Designing a nanobody against the RNA-binding protein KhpA

An exposed β-strand poses a particular chemical problem: its backbone can accept a partner strand, but that partner's side chains must also suit the greasy and charged groups on either side. The site considered here, on the bacterial RNA-binding protein KhpA, offered such a strand beside a helix. All effects described come from a structure prediction model, so neither structures nor outcomes were measured, and real binding may differ.

Target sequence: MTTTSSGLVTMLETLVKAFVDHPDSVQASEGSRLDALVVELKVDPEDLGRVIGRQGRTARALRTLVGLAGQKTGKRIILQILE

Starting nanobody: QVQLQESGGGLVQAGGSLRLSCAASGSVSSDDDYGWYRQAPGKQRELLASIDGSGSTEYADSVKDRFTISRDNAKNTVYLQINSLKPEDTAVYYCNSLKPLSPVIALAYWGQGTQVTVSS

Predicted structure:
């Protein structure tokens, strides 16, 4: 991936750290599957509900932002959340 | 919530075979997807094979002739049969599980890995 991918990881980490109770546990990374860019987001298990949000609304918002930031890759963007 | 434990790795001579196992426990479901990955020193972790809740499989081109993924839902165990091993297959092999929240968002879990070493 090009250098624009590292900006995506930094953006996601910074945003999530701003609204969780355990910001030091927040780690983001990116990887590849065949035709997809996989963005992994690790959070403290106690913050999982906050990251997913009511009816998944927060997770969908995070995915939308990741998708926009990764749009120039031309790949399908998948968000994976780890606890 | 999901714990994954890989086993079955070890030292094997080139041309040999191993069967890797991934035992899943915790809040497992037959709808969960599983994958096997490997990572050699200094390289990125690469997807080898995946199997979804319906039993549908996908393989990386580099291994599709030699590796077979399968699952036993009664035992919550996923297997990777790895045949015709080459020294280049030397790596730590990881099991991964996904609980989909949508087609593009999932909860992901990783095992600790099992070492496979192929001698010439």
């Amino acid at each position: 991936m090009t250098t624009t991918s590292s900006g995506l990881v930094t953006m996601l980490e910074t945003l999530v750290k701003a609204f969780v109770d355990h910001p030091d546990s927040v780690q983001a990374s990116e990887g590849s599957r065949l035709d997809a860019l996989v963005v992994e987001l690790k959070v403290d298990p106690e913050d999982l509900g906050r990251v997913i949000g009511r009816q998944g609304r927060t997770a969908r918002a995070l995915r939308t932002l990741v998708g926009l930031a990764g749009q120039k890759t031309g790949k399908r963007i998948i968000l994976q959340i780890l606890e | 919530q999901v714990q994954l434990q890989e086993s079955g790795g070890g030292l094997v001579q080139a041309g040999g075979s191993l069967r890797l196992s991934c035992a899943a426990s915790g809040s497992v479901s037959s709808d969960d997807d599983y994958g096997w990955y490997r990572q050699a020193p200094g390289k990125q972790r690469e997807l080898l094979a995946s199997i979804d809740g319906s039993g549908s499989t996908e393989y990386a081109d580099s291994v599709k002739d030699r590796f077979t993924i399968s699952r036993d839902n009664a035992k919550n165990t996923v297997y990777l049969q790895i045949n015709s091993l080459k020294p280049e297959d030397t790596a730590v092999y990881y099991c991964n599980s996904l609980k989909p929240l949508s087609p593009v968002i999932a909860l992901a879990y990783w095992g600790q890995g099992t070492q496979v070493t192929v001698s010439s």

Numbering runs sequentially along each chain, without an antibody scheme, and residues belong to the binder unless assigned to the target. Initially, the binder's CDR3 loop paired its backbone with the target's Leu79 and Ile81. Each step was compared with the parent sequence, the best design up to then.

1. Following Ala106→Leu + Ala108→Ile, the predicted complex was far less stable. Both CDR3 alanines had made backbone hydrogen bonds to the target strand, and the variant had no reliable pose. Larger side chains may have disturbed that pairing, though neither was tested alone.

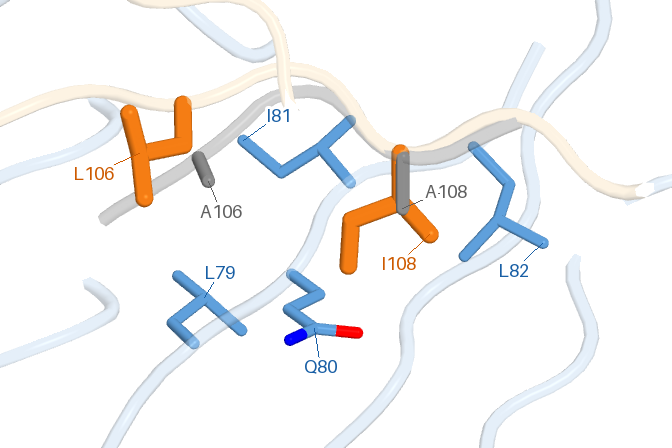
Ala106→Leu + Ala108→Ile on the parent's pose by target Leu79 to Leu82, with old side chains gray, new ones orange and target residues blue. Dashes in these pictures mark polar contacts in a single prediction; some don't hold up in repeat predictions, and the text doesn't count them.

2. Given Glu58→Lys + Tyr109→Arg, the model expected improved binding, and this became the parent sequence. In CDR2, position 58 lost its contact with the target's Leu34. In CDR3, Arg109 lay against the target's Glu83, as tyrosine had, and hydrogen-bonded to its backbone. Ala108 also gained a backbone bond there, so longer strand pairing may have helped.

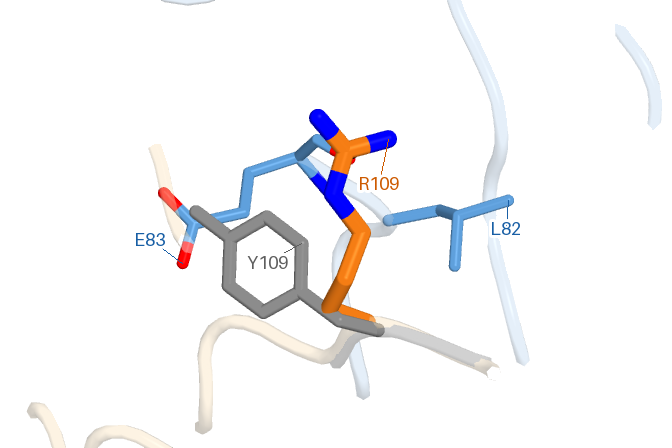
Tyr109→Arg beside target Leu82 and Glu83.

3. Per the model, Asn96→Ile + Pro103→Phe probably lowered affinity sharply. In CDR3, Asn96 had only grazed the target's Gln80, while Pro103 had made a backbone hydrogen bond to the target's Arg76. No dependable pose emerged, perhaps because the loop needed proline's rigidity.

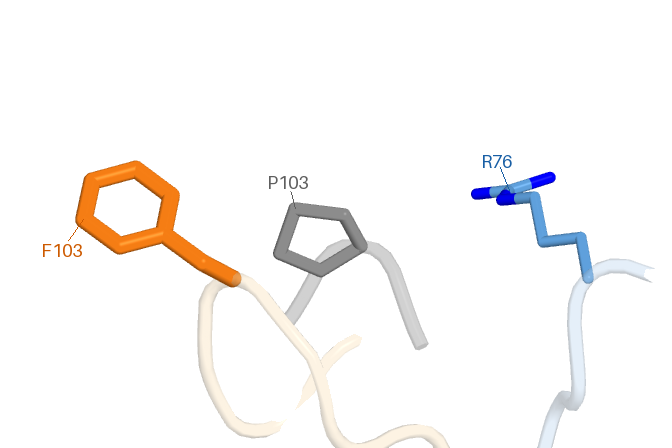
Pro103→Phe, laid onto the parent's pose, near target Arg76.

4. After Leu98→Phe + Leu107→Phe, the modelled complex was much less stable. In CDR3, Phe98 added the target's Arg33 and Ile78 to its contact with Gln80, while Phe107 kept leucine's partners, the target's Ile52, Ile81 and Glu83. These contacts did not explain the loss.

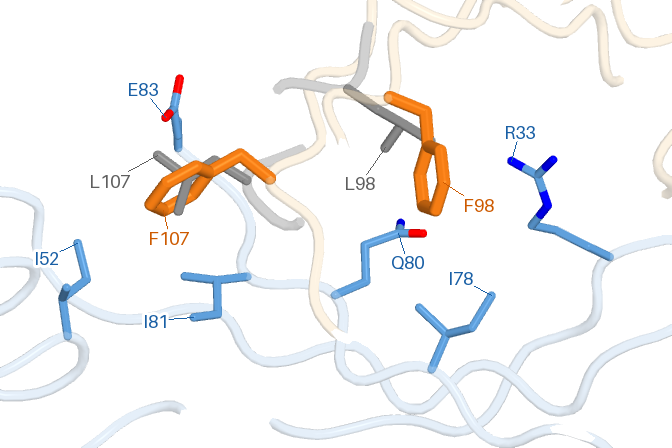
Leu98→Phe + Leu107→Phe among target Arg33, Ile52, Gln80 and Ile81.

5. With Ile105→Phe + Arg109→Tyr, expected binding was greatly diminished. Ile105, in CDR3, had rested on the target helix at Ala59, Arg60 and Arg63, but the variant could not be placed with confidence. Since Tyr109 had been tolerated in the starting design, suspicion fell more on the bulky ring at 105.

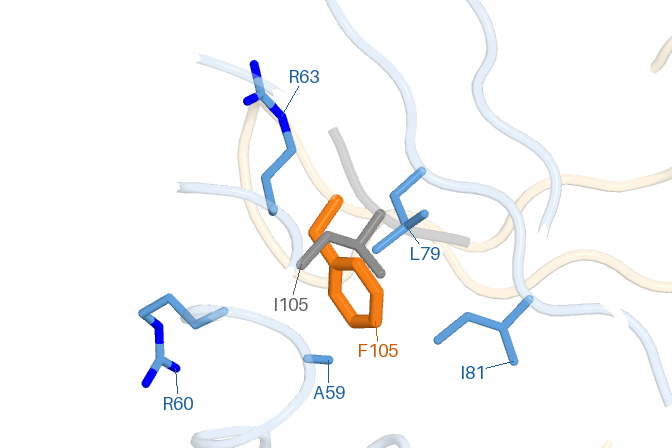
Ile105→Phe near target Ala59, Arg60 and Arg63.

6. The model suggested that Val104→Tyr + Ala106→Pro cut affinity severely. Both CDR3 positions lost their backbone bonds to the target's Leu79, and the pose shifted, with Tyr104 lying along the target helix. Proline has no amide hydrogen to donate, which plausibly weakened the strand pairing.

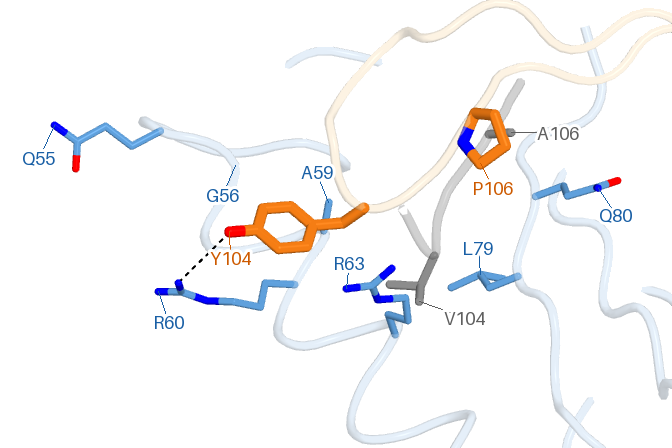
Val104→Tyr + Ala106→Pro near target Gly56, Arg63 and Leu79, with the parent laid onto the new pose.

7. Following Leu98→Tyr + Arg109→Lys, predicted stability fell steeply. Tyr98 reached the target's Arg33 as well as Gln80. Lys109 formed a salt bridge with the target's Glu83 but lacked arginine's bond to that backbone. A new charge pair was thus no guarantee of improvement.

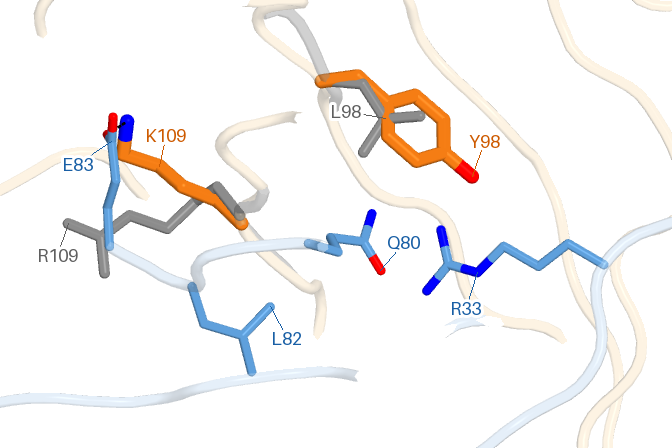
Leu98→Tyr + Arg109→Lys with target Arg33, Gln80 and Glu83.

8. Given Leu98→Tyr + Arg109→Phe, the model expected far poorer binding and found no trustworthy pose. Phenylalanine could not supply arginine's side-chain hydrogen bonding near the target's Glu83. A ring at 98 had also accompanied the losses in steps 4 and 7, hinting that it fitted badly beside the target's Gln80.

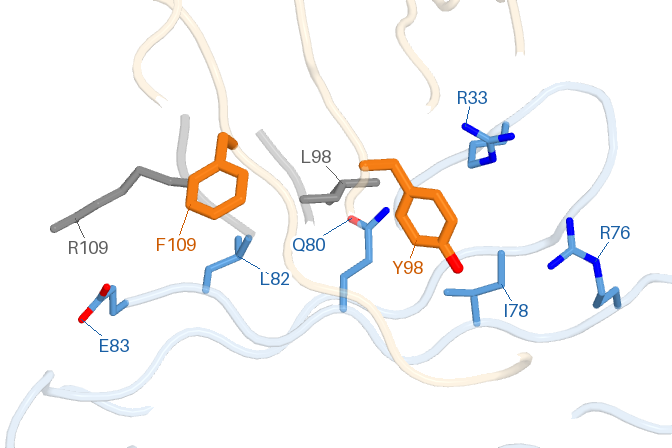
Leu98→Tyr + Arg109→Phe near target Arg33, Gln80 and Glu83.

9. Per the model, Val104→Ile + Ile105→Trp probably reduced affinity greatly. These residues had joined the target's Leu79 backbone and covered its helix, and their enlargement left the pose uncertain. As in step 5, the helix surface may have lacked room for an aromatic group.

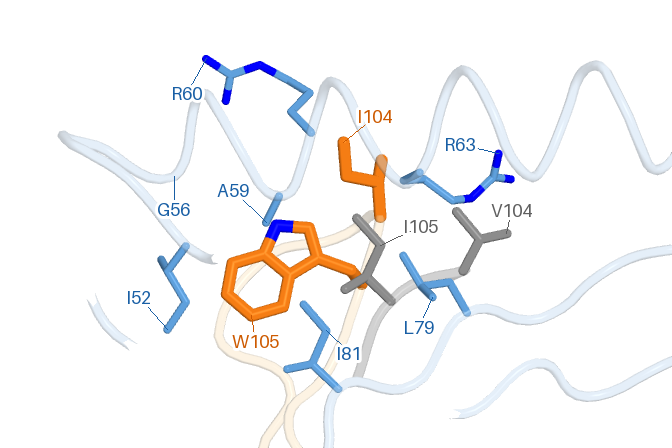
Val104→Ile + Ile105→Trp by target Ala59, Arg60, Arg63 and Leu79.

10. After Val104→Asn + Ala106→Tyr, the predicted complex was more stable, and both changes were carried forward. Backbone pairing survived. Asn104 added a hydrogen bond to the target's Arg76, as Pro103 lost its own, and Tyr106 covered the target's hydrophobic Ile78. Either could have helped, and bulk at 106 was evidently acceptable in itself.

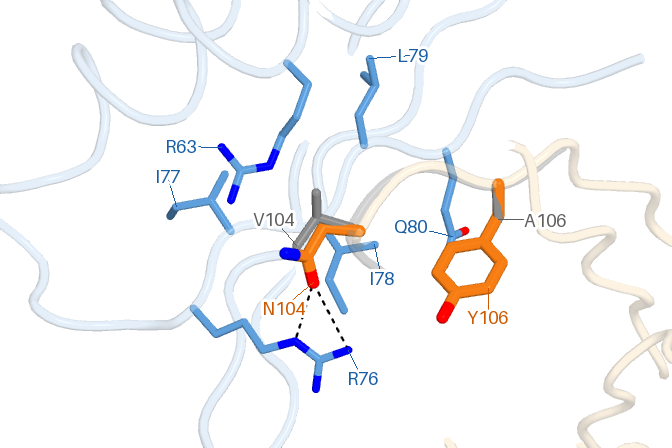
Val104→Asn + Ala106→Tyr with target Arg76, Ile78 and Leu79.

11. With Leu98→Glu + Arg109→Ile, expected binding was much weaker. Glu98 gained a salt bridge to the target's Arg33 and a hydrogen bond to its Gln80, while Ile109 merely rested on the target's Glu83. Framework Trp110 lost a hydrogen bond to the target's Glu40. Stripping water from a carboxylate at 98 may have cost more than it returned.

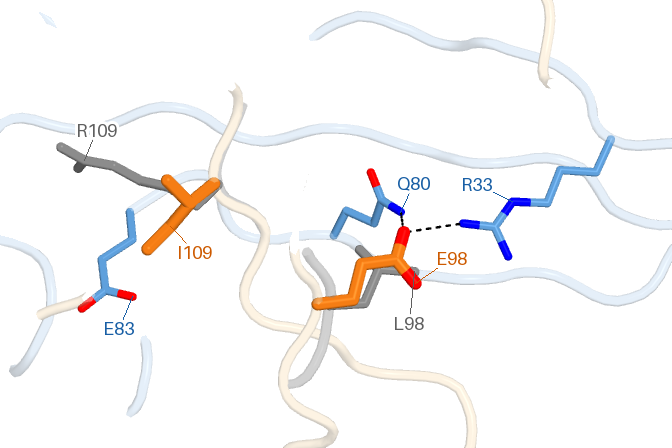
Leu98→Glu + Arg109→Ile with target Arg33, Gln80 and Glu83.

12. The model indicated that Asp33→Glu + Ser50→Glu boosted affinity, giving a new parent sequence. Neither position, in CDR1 and CDR2 respectively, had held a steady target contact. Both glutamates now formed salt bridges with the target's Arg33, and Glu50 also hydrogen-bonded to the target's Leu34 backbone. Their longer side chains probably brought negative charge within reach, while Leu98 stayed in place.

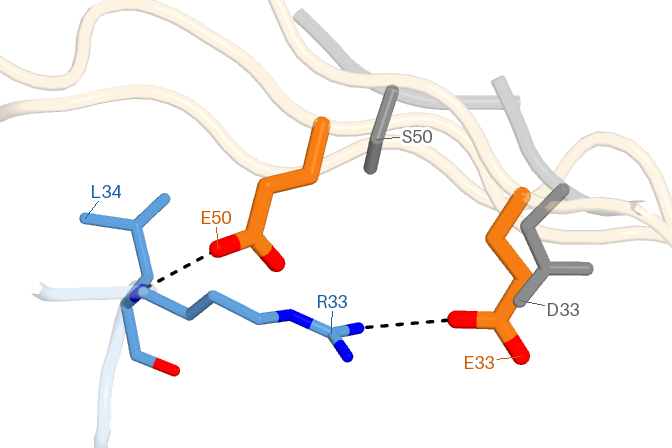
Asp33→Glu + Ser50→Glu beside target Arg33 and Leu34.

13. Following Asn104→Tyr + Ala108→Leu, the modelled complex was far less stable. Tyr104 gave up the bond to the target's Arg76 and moved onto its Val66 and Gly67. Leu108 added contacts with the target's Glu40 and Leu82, but Ile105 slipped off the target's Ala59 and Arg60. The added bulk may have displaced the loop.

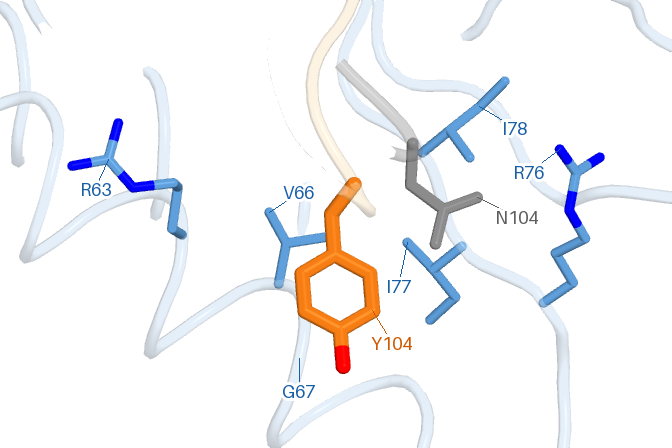
Asn104→Tyr near target Arg63, Val66, Gly67 and Arg76.

14. Given Glu50→Arg + Leu107→Ala, the model expected diminished binding. Arg50 put a positive charge beside the target's Arg33, replacing a salt bridge with likely repulsion. Ala107 no longer reached the target's Ile81, giving up hydrophobic contact. Either change could have accounted for the decline.

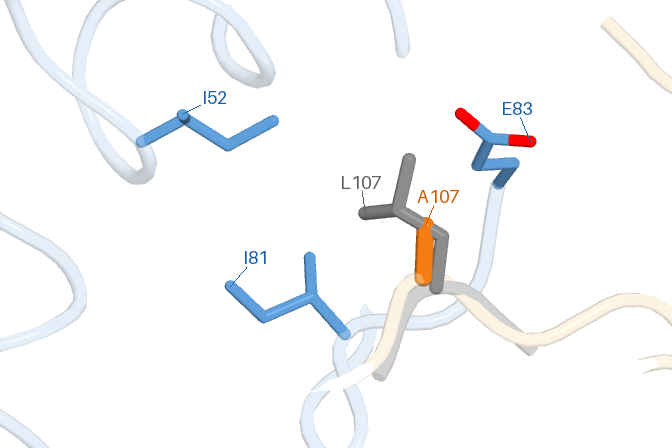
Leu107→Ala near target Ile52, Ile81 and Glu83.

15. Per the model, Ile105→Glu + Ala108→Asn probably lowered affinity. Glu105 stayed on the target helix and hydrogen-bonded to its Arg60 backbone, but formed no salt bridge. Asn108 hydrogen-bonded to the target's Gln80. These polar gains may not have repaid the loss of isoleucine's hydrophobic surface.

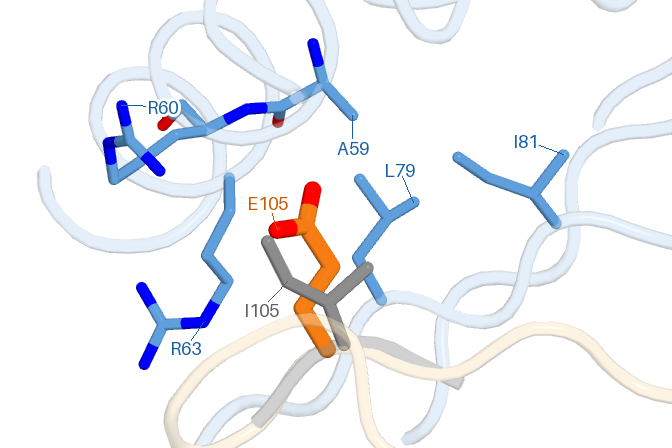
Ile105→Glu among target Ala59, Arg60, Arg63 and Leu79.

16. After Leu101→Met + Arg109→Leu, predicted stability dropped sharply. In CDR3, Met101 settled on the target's Ile52, which leucine had only brushed, and Leu109 still touched the target's Glu83. However, position 109 lost its positive charge, and Asn104 lost the target's Arg63, Arg76 and Ile78, suggesting a disturbed loop.

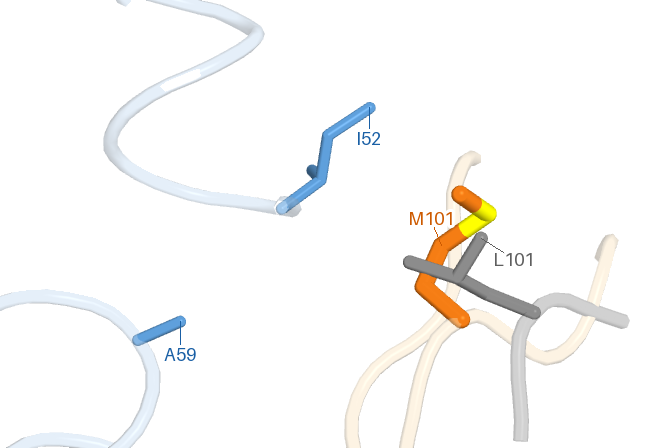
Leu101→Met near target Ile52 and Ala59.

The best design came from step 12 and combined Asp33→Glu + Ser50→Glu + Glu58→Lys + Val104→Asn + Ala106→Tyr + Tyr109→Arg. It was predicted to bind far better than the start, with a confidently modelled interface in which Lys58 also formed a salt bridge with the target's Asp35.

Final nanobody: QVQLQESGGGLVQAGGSLRLSCAASGSVSSDDEYGWYRQAPGKQRELLAEIDGSGSTKYADSVKDRFTISRDNAKNTVYLQINSLKPEDTAVYYCNSLKPLSPNIYLARWGQGTQVTVSS

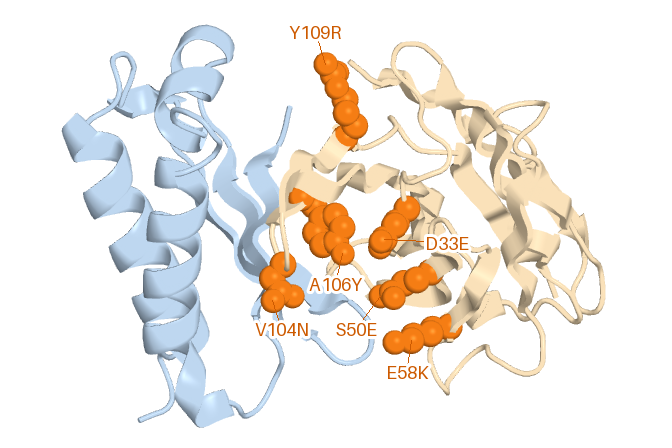
The final complex, with the target pale blue, the binder pale orange and side chains that differ from the start as orange spheres.

The predictions favored a binder whose positions 104, 106 and 108 paired their backbone with the target's Leu79, Ile81 and Glu83. Along that strand they preferred a small polar Asn104 near the target's Arg76, Tyr106 over its Ile78, a compact Ala108, and Arg109 beside its Glu83. Aliphatic Ile105, Leu107 and Leu98 suited the target's helix, Ile81 and Gln80 respectively, while glutamates at 33 and 50 complemented the target's Arg33.

Because changes came in pairs, individual preferences remained inferences. With that caution, the predictions argued against rings at 98, 104 and 105, proline at 106, larger residues at 108, positive charge at 50, and replacing Pro103 or Arg109.